Nanobody substitutions at the surface of SufT

The nanobody covers a patch of SufT, an Fe-S protein maturation auxiliary factor from Bacteroidota, where largely hydrophobic loops lie beside helices bearing both charged and nonpolar side chains. All structures and outcomes here are computed, and none is measured in an experiment.

Target sequence: MRKRTNEEQNIFELLKGVIDPELMINIIDLGLVYDIRHKPAEEKIEVEITLTSPGCPMGDVIIEDAKQLIENHFRNFKVEILLVWEPAWNKEMLSEAGKKALGSI

Starting nanobody: QVQLQESGGGLVQAGGSLRLSCAASGYTGIPYYMGWYRQAPGKEREFVAAINSRGITSYADSVKGRFTISRDNAKNTVYLQMNSLKPEDTAVYYCAAILSVEDMTQYWGQGTQVTVSS

Structure prediction before any mutation:
Amino acid sequence: MRKRTNEEQNIFELLKGVIDPELMINIIDLGLVYDIRHKPAEEKIEVEITLTSPGCPMGDVIIEDAKQLIENHFRNFKVEILLVWEPAWNKEMLSEAGKKALGSI
Amino acid sequence: QVQLQESGGGLVQAGGSLRLSCAASGYTGIPYYMGWYRQAPGKEREFVAAINSRGITSYADSVKGRFTISRDNAKNTVYLQMNSLKPEDTAVYYCAAILSVEDMTQYWGQGTQVTVSS
Repeated sequence: MRKRTNEEQNIFELLKGVIDPELMINIIDLGLVYDIRHKPAEEKIEVEITLTSPGCPMGDVIIEDAKQLIENHFRNFKVEILLVWEPAWNKEMLSEAGKKALGSI
Repeated sequence: QVQLQESGGGLVQAGGSLRLSCAASGYTGIPYYMGWYRQAPGKEREFVAAINSRGITSYADSVKGRFTISRDNAKNTVYLQMNSLKPEDTAVYYCAAILSVEDMTQYWGQGTQVTVSS
């Protein structure tokens, strides 16, 4: 697993503020964030996010919220939220806090 | 002690409107996330609408264009304006909140009944 830079770790912590409305659990605890790439030379931030299923109706809301949250903290940066499906999300990707919030395994 | 109290439910004819309110007491900050969920008899609870502390709103597809969520931060109150009501909107409506990012505890109100007659 690639080590995050300090700024990538700051972005990771920010993303705890993005809530999936259907589950009322943040996207970090859901394990939806697959990668964060801070590219200061290009003034660009890329985040790879998945959803719990391809039919998730809240995908656009989650992506928009994540983009706005990061752009508010990195005003000069272009933020791109990339929706990815590989690997497919599964319940093993939940954090310990996420598992407790779902009330199952 | 944080408590959520819903109000504004009742009986209304199809095509009518209702405005639900949810007041949060026992919390001095602005709640991080507040939302509305509903449960009809024999069905699972479903998401209706939500607003976060940044003002980002979200809606279930079944209510888009008919329902509007808003917030009055001075009163720690969230509102759900429900227009063009249909019999399938009949349910108990629950207010829910997450108060801070550091504590993802879910707070729930006791619910308010909305009944839409045909």

Numbering runs sequentially along each chain and follows no antibody scheme. Every substitution is in the nanobody, and each candidate is compared with the parent sequence, the best design up to that point.

The first candidate combines p.Asn52Arg in CDR2 with p.Ile98Lys in CDR3. Asn52 hydrogen-bonds to target Asp65, while Ile98 rests against target Ile19 and Met24. Predicted binding is greatly reduced. No reliable pose emerges, perhaps because lysine brings charge to a hydrophobic patch or arginine is too long for the asparagine's place.

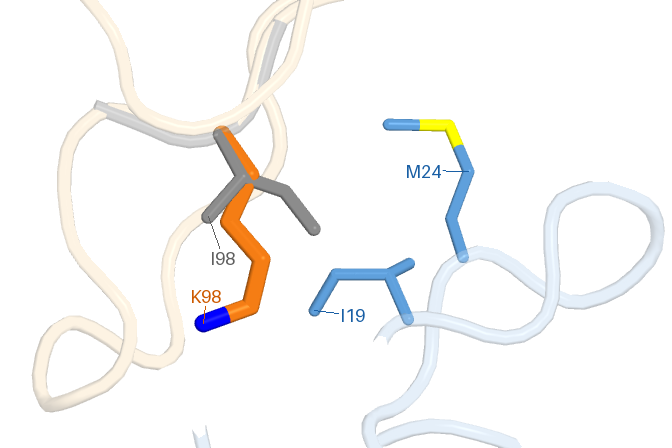
p.Ile98Lys on the parent's pose beside target Ile19 and Met24, with the old side chain gray, the new one orange and target residues blue. Each close-up shows one of several predicted models, with close polar atoms joined by dashes; the text goes by what most predictions agree on, which may be fewer bonds.

The next pairs p.Tyr59Thr, at a CDR2 residue that grazes target Met58, with p.Ile98Val at the contact with target Ile19 and Met24. It underperforms in silico. Thr59 makes no stable contact, Val98 reaches only Ile19, and nanobody Tyr33 loses its packing against target Pro21. Valine may be too short to span the patch.

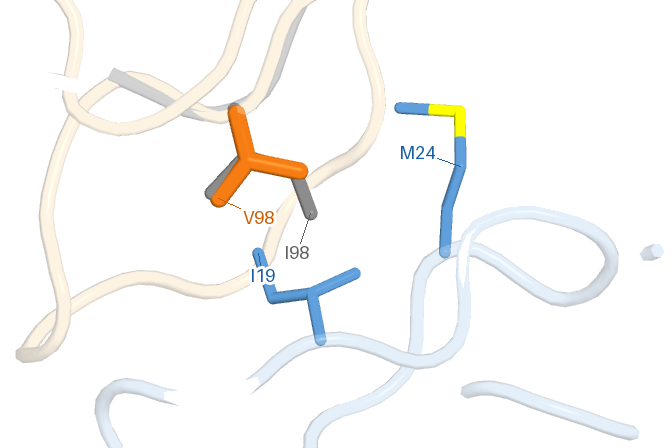
p.Ile98Val near target Ile19 and Met24.

In CDR3, p.Val101Trp, p.Met104Tyr and p.Gln106Leu come together. Val101 contacts target Lys16 and Gly17, Met104 contacts target Ile19 and Asn26, and Gln106 hydrogen-bonds to the target backbone at Leu23 and Met24. The candidate is much less likely to bind, by the model. On the target, Trp101 keeps only Lys16, Tyr104 bonds to Asp29, and Leu106 lies against Met24. Nanobody Ile98 loses target Ile19, suggesting that the added bulk displaces the loop.

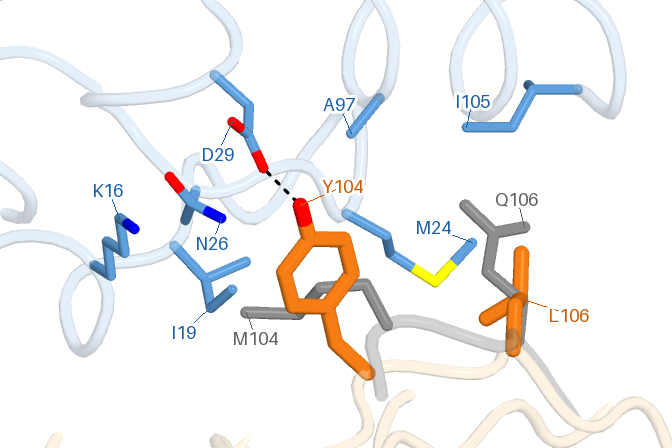
p.Met104Tyr and p.Gln106Leu with target residues including Ile19, Met24, Asn26 and Asp29.

Within CDR2, p.Ile56Glu replaces a side chain lying against target Asp65 and Gln68, and p.Tyr59Trp enlarges the one skimming target Met58. This pair is predicted to bind far worse. The model cannot place it with confidence, and repulsion between the glutamate and the acidic target helix is a plausible cause.

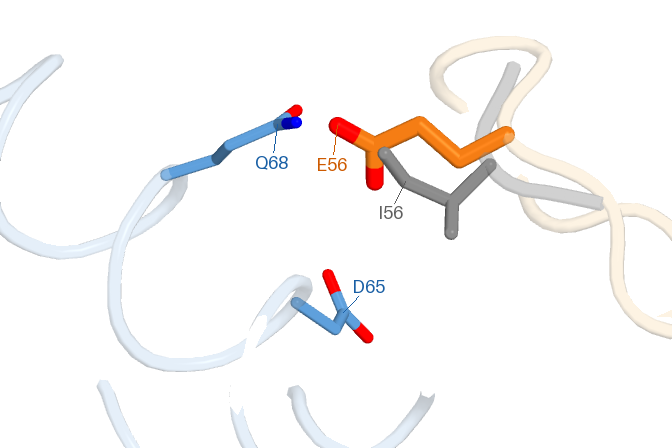
p.Ile56Glu on the parent's pose, near target Asp65 and Gln68.

Another candidate joins p.Ala96Tyr to p.Ile98Val, two CDR3 positions that both touch target Met24. Predicted binding is sharply reduced, and no dependable pose is found. Since an earlier Val98 design still docked, crowding by Tyr96 is the likelier reason.

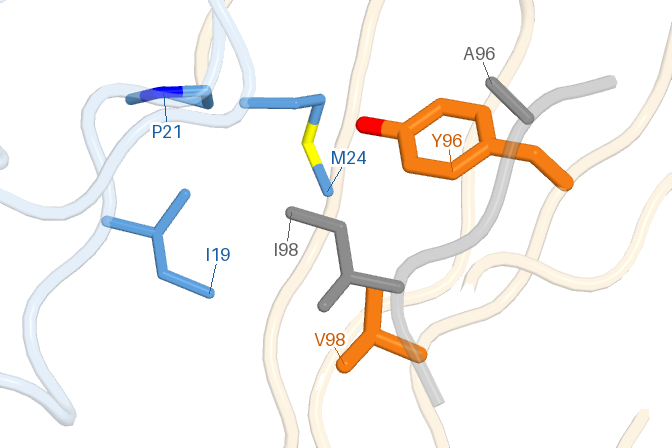
p.Ala96Tyr and p.Ile98Val near target Ile19, Pro21 and Met24.

The substitutions p.Tyr33Arg and p.Arg54Ala alter two well-connected residues. Tyr33, in CDR1, covers target Ile19, Pro21 and Met24. Arg54, in CDR2, forms a salt bridge with target Asp65, bonds to the backbone of target Gly17 and leans on target Leu69. The candidate underperforms severely in silico and has no trustworthy pose. Losing either the aromatic cover or the charge pair could explain this.

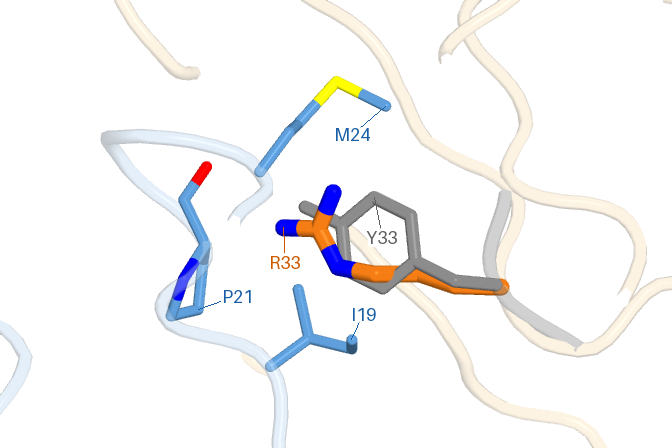
p.Tyr33Arg on the parent's pose, facing target Ile19, Pro21 and Met24.

Two threonines enter with p.Ser58Thr, against target Val61, and p.Ile98Thr, against target Ile19 and Met24. By the model, binding becomes far less likely. Thr58 retains its contact, but Thr98 only brushes its partners, and the hydrogen bonds from nanobody Asn52 to target Asp65 and from nanobody Arg54 to target Gly17 disappear. A smaller, more polar residue at 98 may loosen the wider interface.

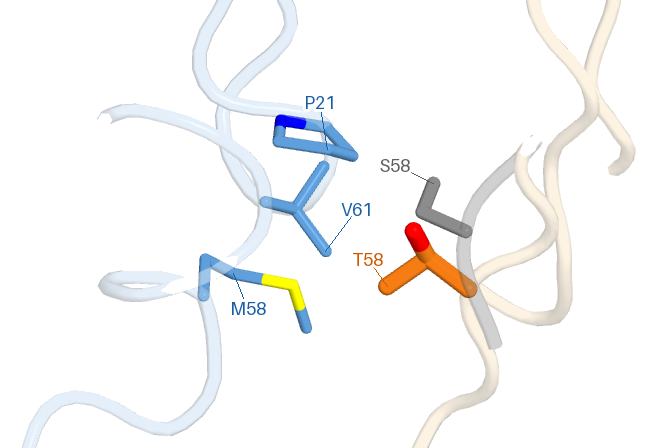
p.Ser58Thr among target Pro21, Met58 and Val61.

With p.Thr57Ile and p.Gln106Pro, a CDR2 residue with no lasting target contact changes alongside the glutamine bonded to the target backbone at Leu23 and Met24. The candidate is predicted to bind better and becomes the parent sequence. Ile57 just reaches target Val61 and Pro106 rests on target Met24, while nanobody Tyr33 and Met104 lose packing against target Pro21 and Asn26, respectively. The contacts do not explain the gain, although proline might stiffen CDR3.

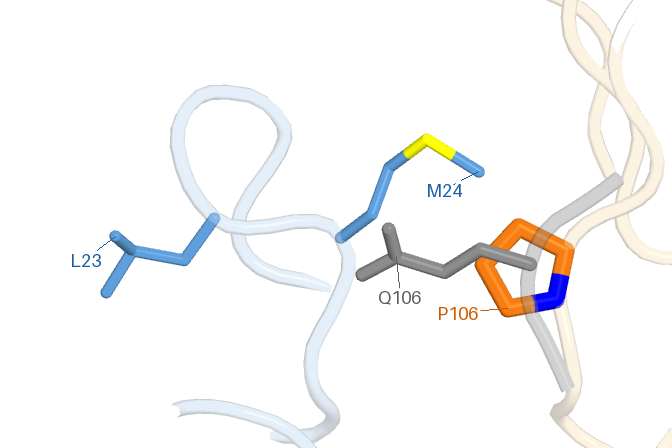
p.Gln106Pro beside target Leu23 and Met24.

On this background, p.Tyr33Ala removes the ring covering target Ile19 and Met24, and p.Tyr59Gln changes the light contact with target Met58. Predicted binding is reduced. Gln59 still grazes its partner, but Ala33 hardly reaches either of its own, and framework Trp108 loses target Met24. The missing ring probably leaves the hydrophobic loop underfilled.

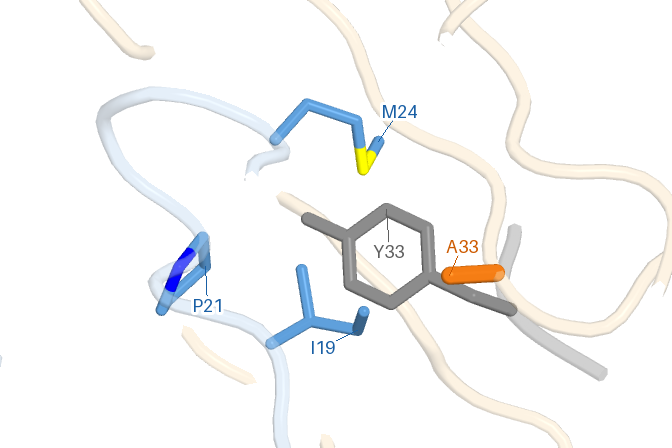
p.Tyr33Ala facing target Ile19, Pro21 and Met24.

The same ring is replaced in p.Tyr33Ser, accompanied by p.Asn52Pro at the hydrogen bond to target Asp65. This candidate is predicted to bind much worse, with no convincing pose. Serine offers little nonpolar surface and proline cannot donate a hydrogen bond, so both sites may suffer.

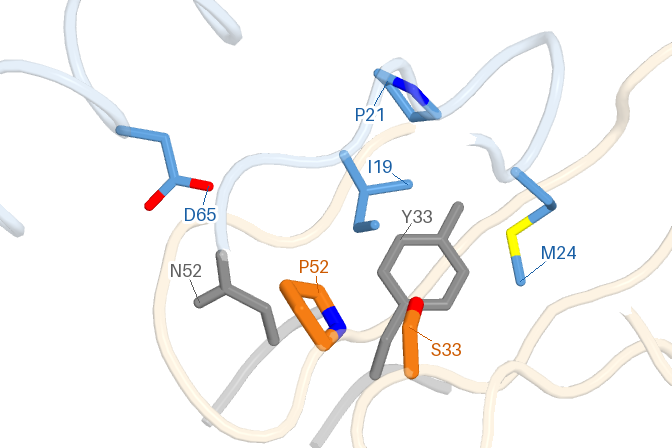
p.Tyr33Ser and p.Asn52Pro with target Ile19, Pro21, Met24 and Asp65.

A further candidate carries p.Tyr32Ile, p.Tyr33Ala and p.Arg54Lys. The two CDR1 tyrosines together cover target Gly17, Ile19 and Met24, and Arg54 links target Gly17 to Asp65. It underperforms in silico. The nanobody docks differently, with Ile32 on target Leu23, Ala33 on target Glu22 and Lys54 bonded to the backbone of target Lys100. Keeping a positive charge at 54 seems insufficient to hold the pose once both rings are gone.

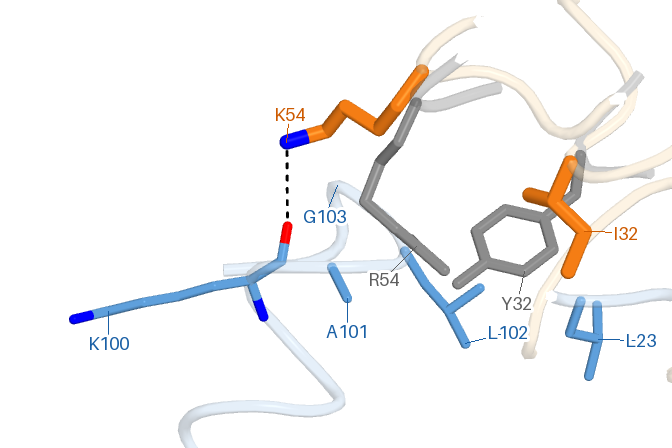
p.Arg54Lys and p.Tyr32Ile near target Leu23 and Lys100, with the parent laid onto the candidate's pose.

The tyrosines change again in p.Tyr32Val and p.Tyr33Phe. Tyr32 bonds to the backbone of target Gly17 and touches target Ile19, while Tyr33 lies over target Ile19 and Met24. Predicted binding is improved, and both substitutions pass into the parent sequence. Val32 only skims Ile19, but Phe33 adds target Pro21 to the tyrosine's contacts. A ring without a hydroxyl may sit better on this nonpolar surface, though neither change is tested alone.

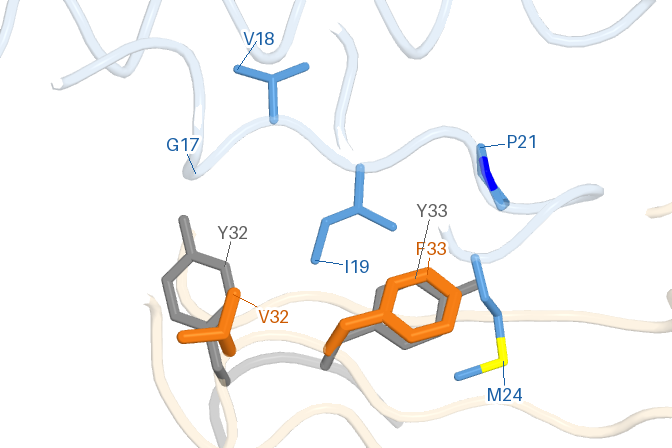
p.Tyr33Phe and p.Tyr32Val along target Gly17, Ile19, Pro21 and Met24.

Next, p.Phe33Leu replaces that ring, p.Ala50Pro alters a CDR2 residue at the edge of target Pro21, and p.Ser58His enlarges the contact with target Val61. The model rates this candidate far less likely to bind. Pro50 meets Pro21 and His58 bonds to the backbone of target Pro57, but Leu33 misses target Ile19 and framework Phe47 loses Pro21. The new contacts apparently cannot make up for disturbed aromatic packing.

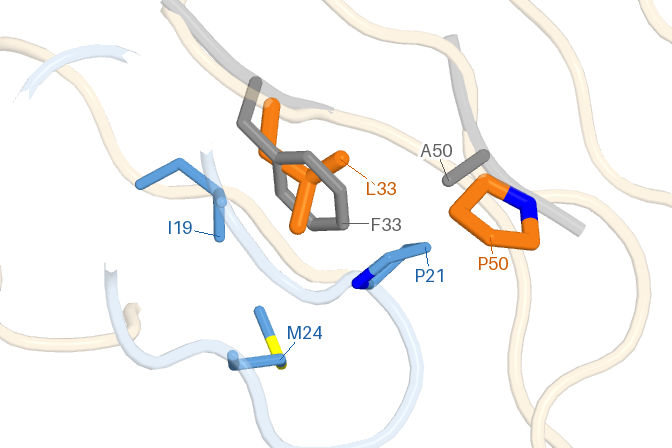
p.Phe33Leu and p.Ala50Pro near target Ile19, Pro21 and Met24.

The substitutions p.Val32Tyr and p.Phe33Tyr restore the original residues over the target loop from Ile19 to Met24, while p.Pro106Lys replaces the proline on target Met24. The candidate is predicted to bind worse. Tyr32 regains its bond to target Gly17 and Lys106 bonds to the target backbone at Leu23 and Ala101, but Tyr33 lacks the packing against target Pro21. Nonpolar fit may matter more here than extra hydrogen bonds.

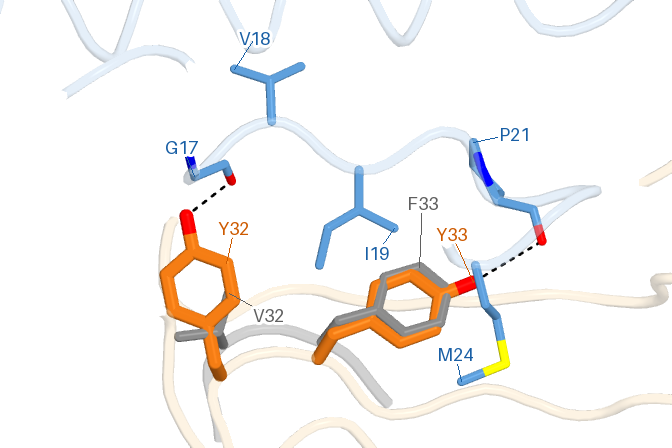
p.Phe33Tyr and p.Val32Tyr along target Gly17, Ile19, Pro21 and Met24.

In p.Ile56Tyr and p.Met104Ser, the outgoing isoleucine now touches target Glu64 and Asp65, and the methionine touches target Lys16 and Asn26. Predicted binding is reduced. Tyr56 keeps both partners and adds target Val61, whereas Ser104 has no persistent contact. Serine is probably too short to reach the target.

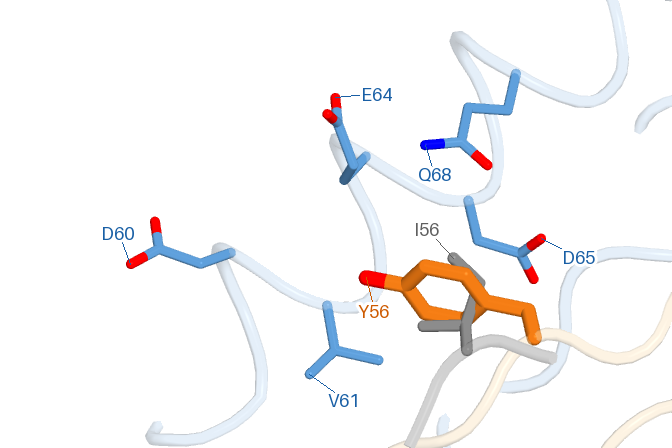
p.Ile56Tyr beside target Val61, Glu64 and Asp65.

Three CDR2 changes follow: p.Asn52Thr and p.Arg54Gly at the partners of target Asp65, and p.Ser58Gly at target Val61. Together they underperform in silico. Thr52 preserves the hydrogen bond, but both glycines make only glancing contacts. Loss of the arginine's salt bridge and backbone bond is a likely cost.

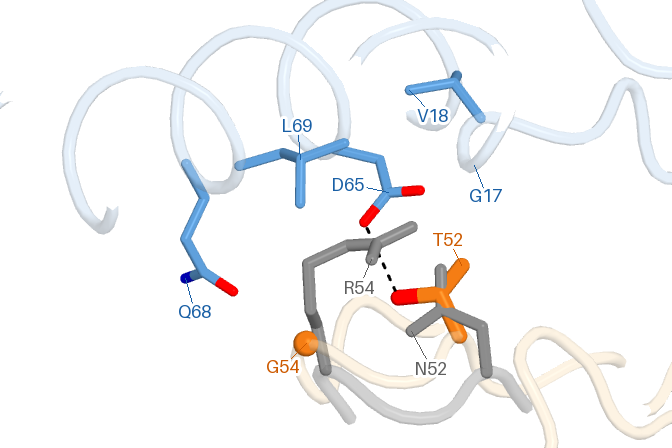
p.Arg54Gly and p.Asn52Thr with target Gly17, Asp65, Gln68 and Leu69.

Another combination is p.Val32Leu, p.Ser58Ala and p.Met104Gln. On the target, Val32 skims Ile19, Ser58 meets Val61, and Met104 lies against Lys16 and Asn26. The candidate outperforms the parent sequence in silico, and all three substitutions are kept. Leu32 covers target Gly17 and Ile19, Ala58 adds target Pro21, and Gln104 hydrogen-bonds to target Asn26 and the Lys16 backbone, although nanobody Pro106 loses target Met24. Each new side chain seems matched to the polarity of its surroundings, but their contributions cannot be separated.

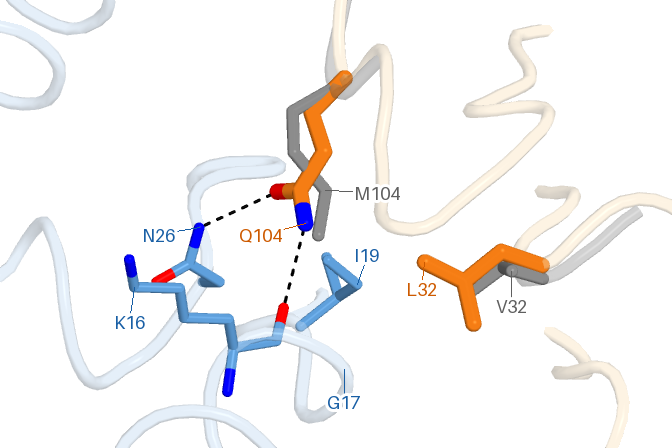
p.Met104Gln and p.Val32Leu with target Lys16, Gly17, Ile19 and Asn26.

This design is the best overall, with a confidently modelled interface and far better predicted binding than the start. It carries p.Tyr32Leu, p.Tyr33Phe, p.Thr57Ile, p.Ser58Ala, p.Met104Gln and p.Gln106Pro.

Final nanobody: QVQLQESGGGLVQAGGSLRLSCAASGYTGIPLFMGWYRQAPGKEREFVAAINSRGIIAYADSVKGRFTISRDNAKNTVYLQMNSLKPEDTAVYYCAAILSVEDQTPYWGQGTQVTVSS

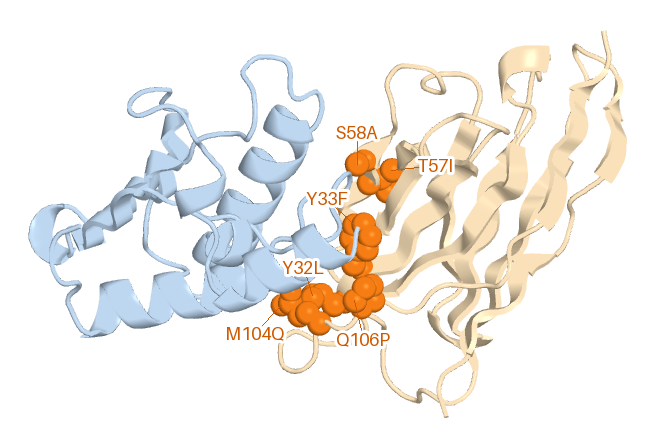
The final complex, with the target pale blue, the nanobody pale orange and side chains that differ from the start as orange spheres.

The predictions favor close nonpolar cover of target Ile19, Pro21 and Met24. The nanobody supplies this through an aromatic ring at 33, preferably phenylalanine, with leucine at 32, isoleucine at 98, a small alanine at 96 and framework Tyr37, Phe47 and Trp108. Around this core, the favored design pairs Arg54 and Asn52 with target Asp65, sets the small Ala58 against target Val61 and offers the long, polar Gln104 to target Asn26. It also retains Ile57 and Pro106, whose roles are unclear.

The predictions disfavor small or charged residues at nanobody positions 33 and 98, bulk at 96, an acidic residue at 56 and replacement of Arg54. Because every candidate changes several residues, these preferences remain inferences from combinations.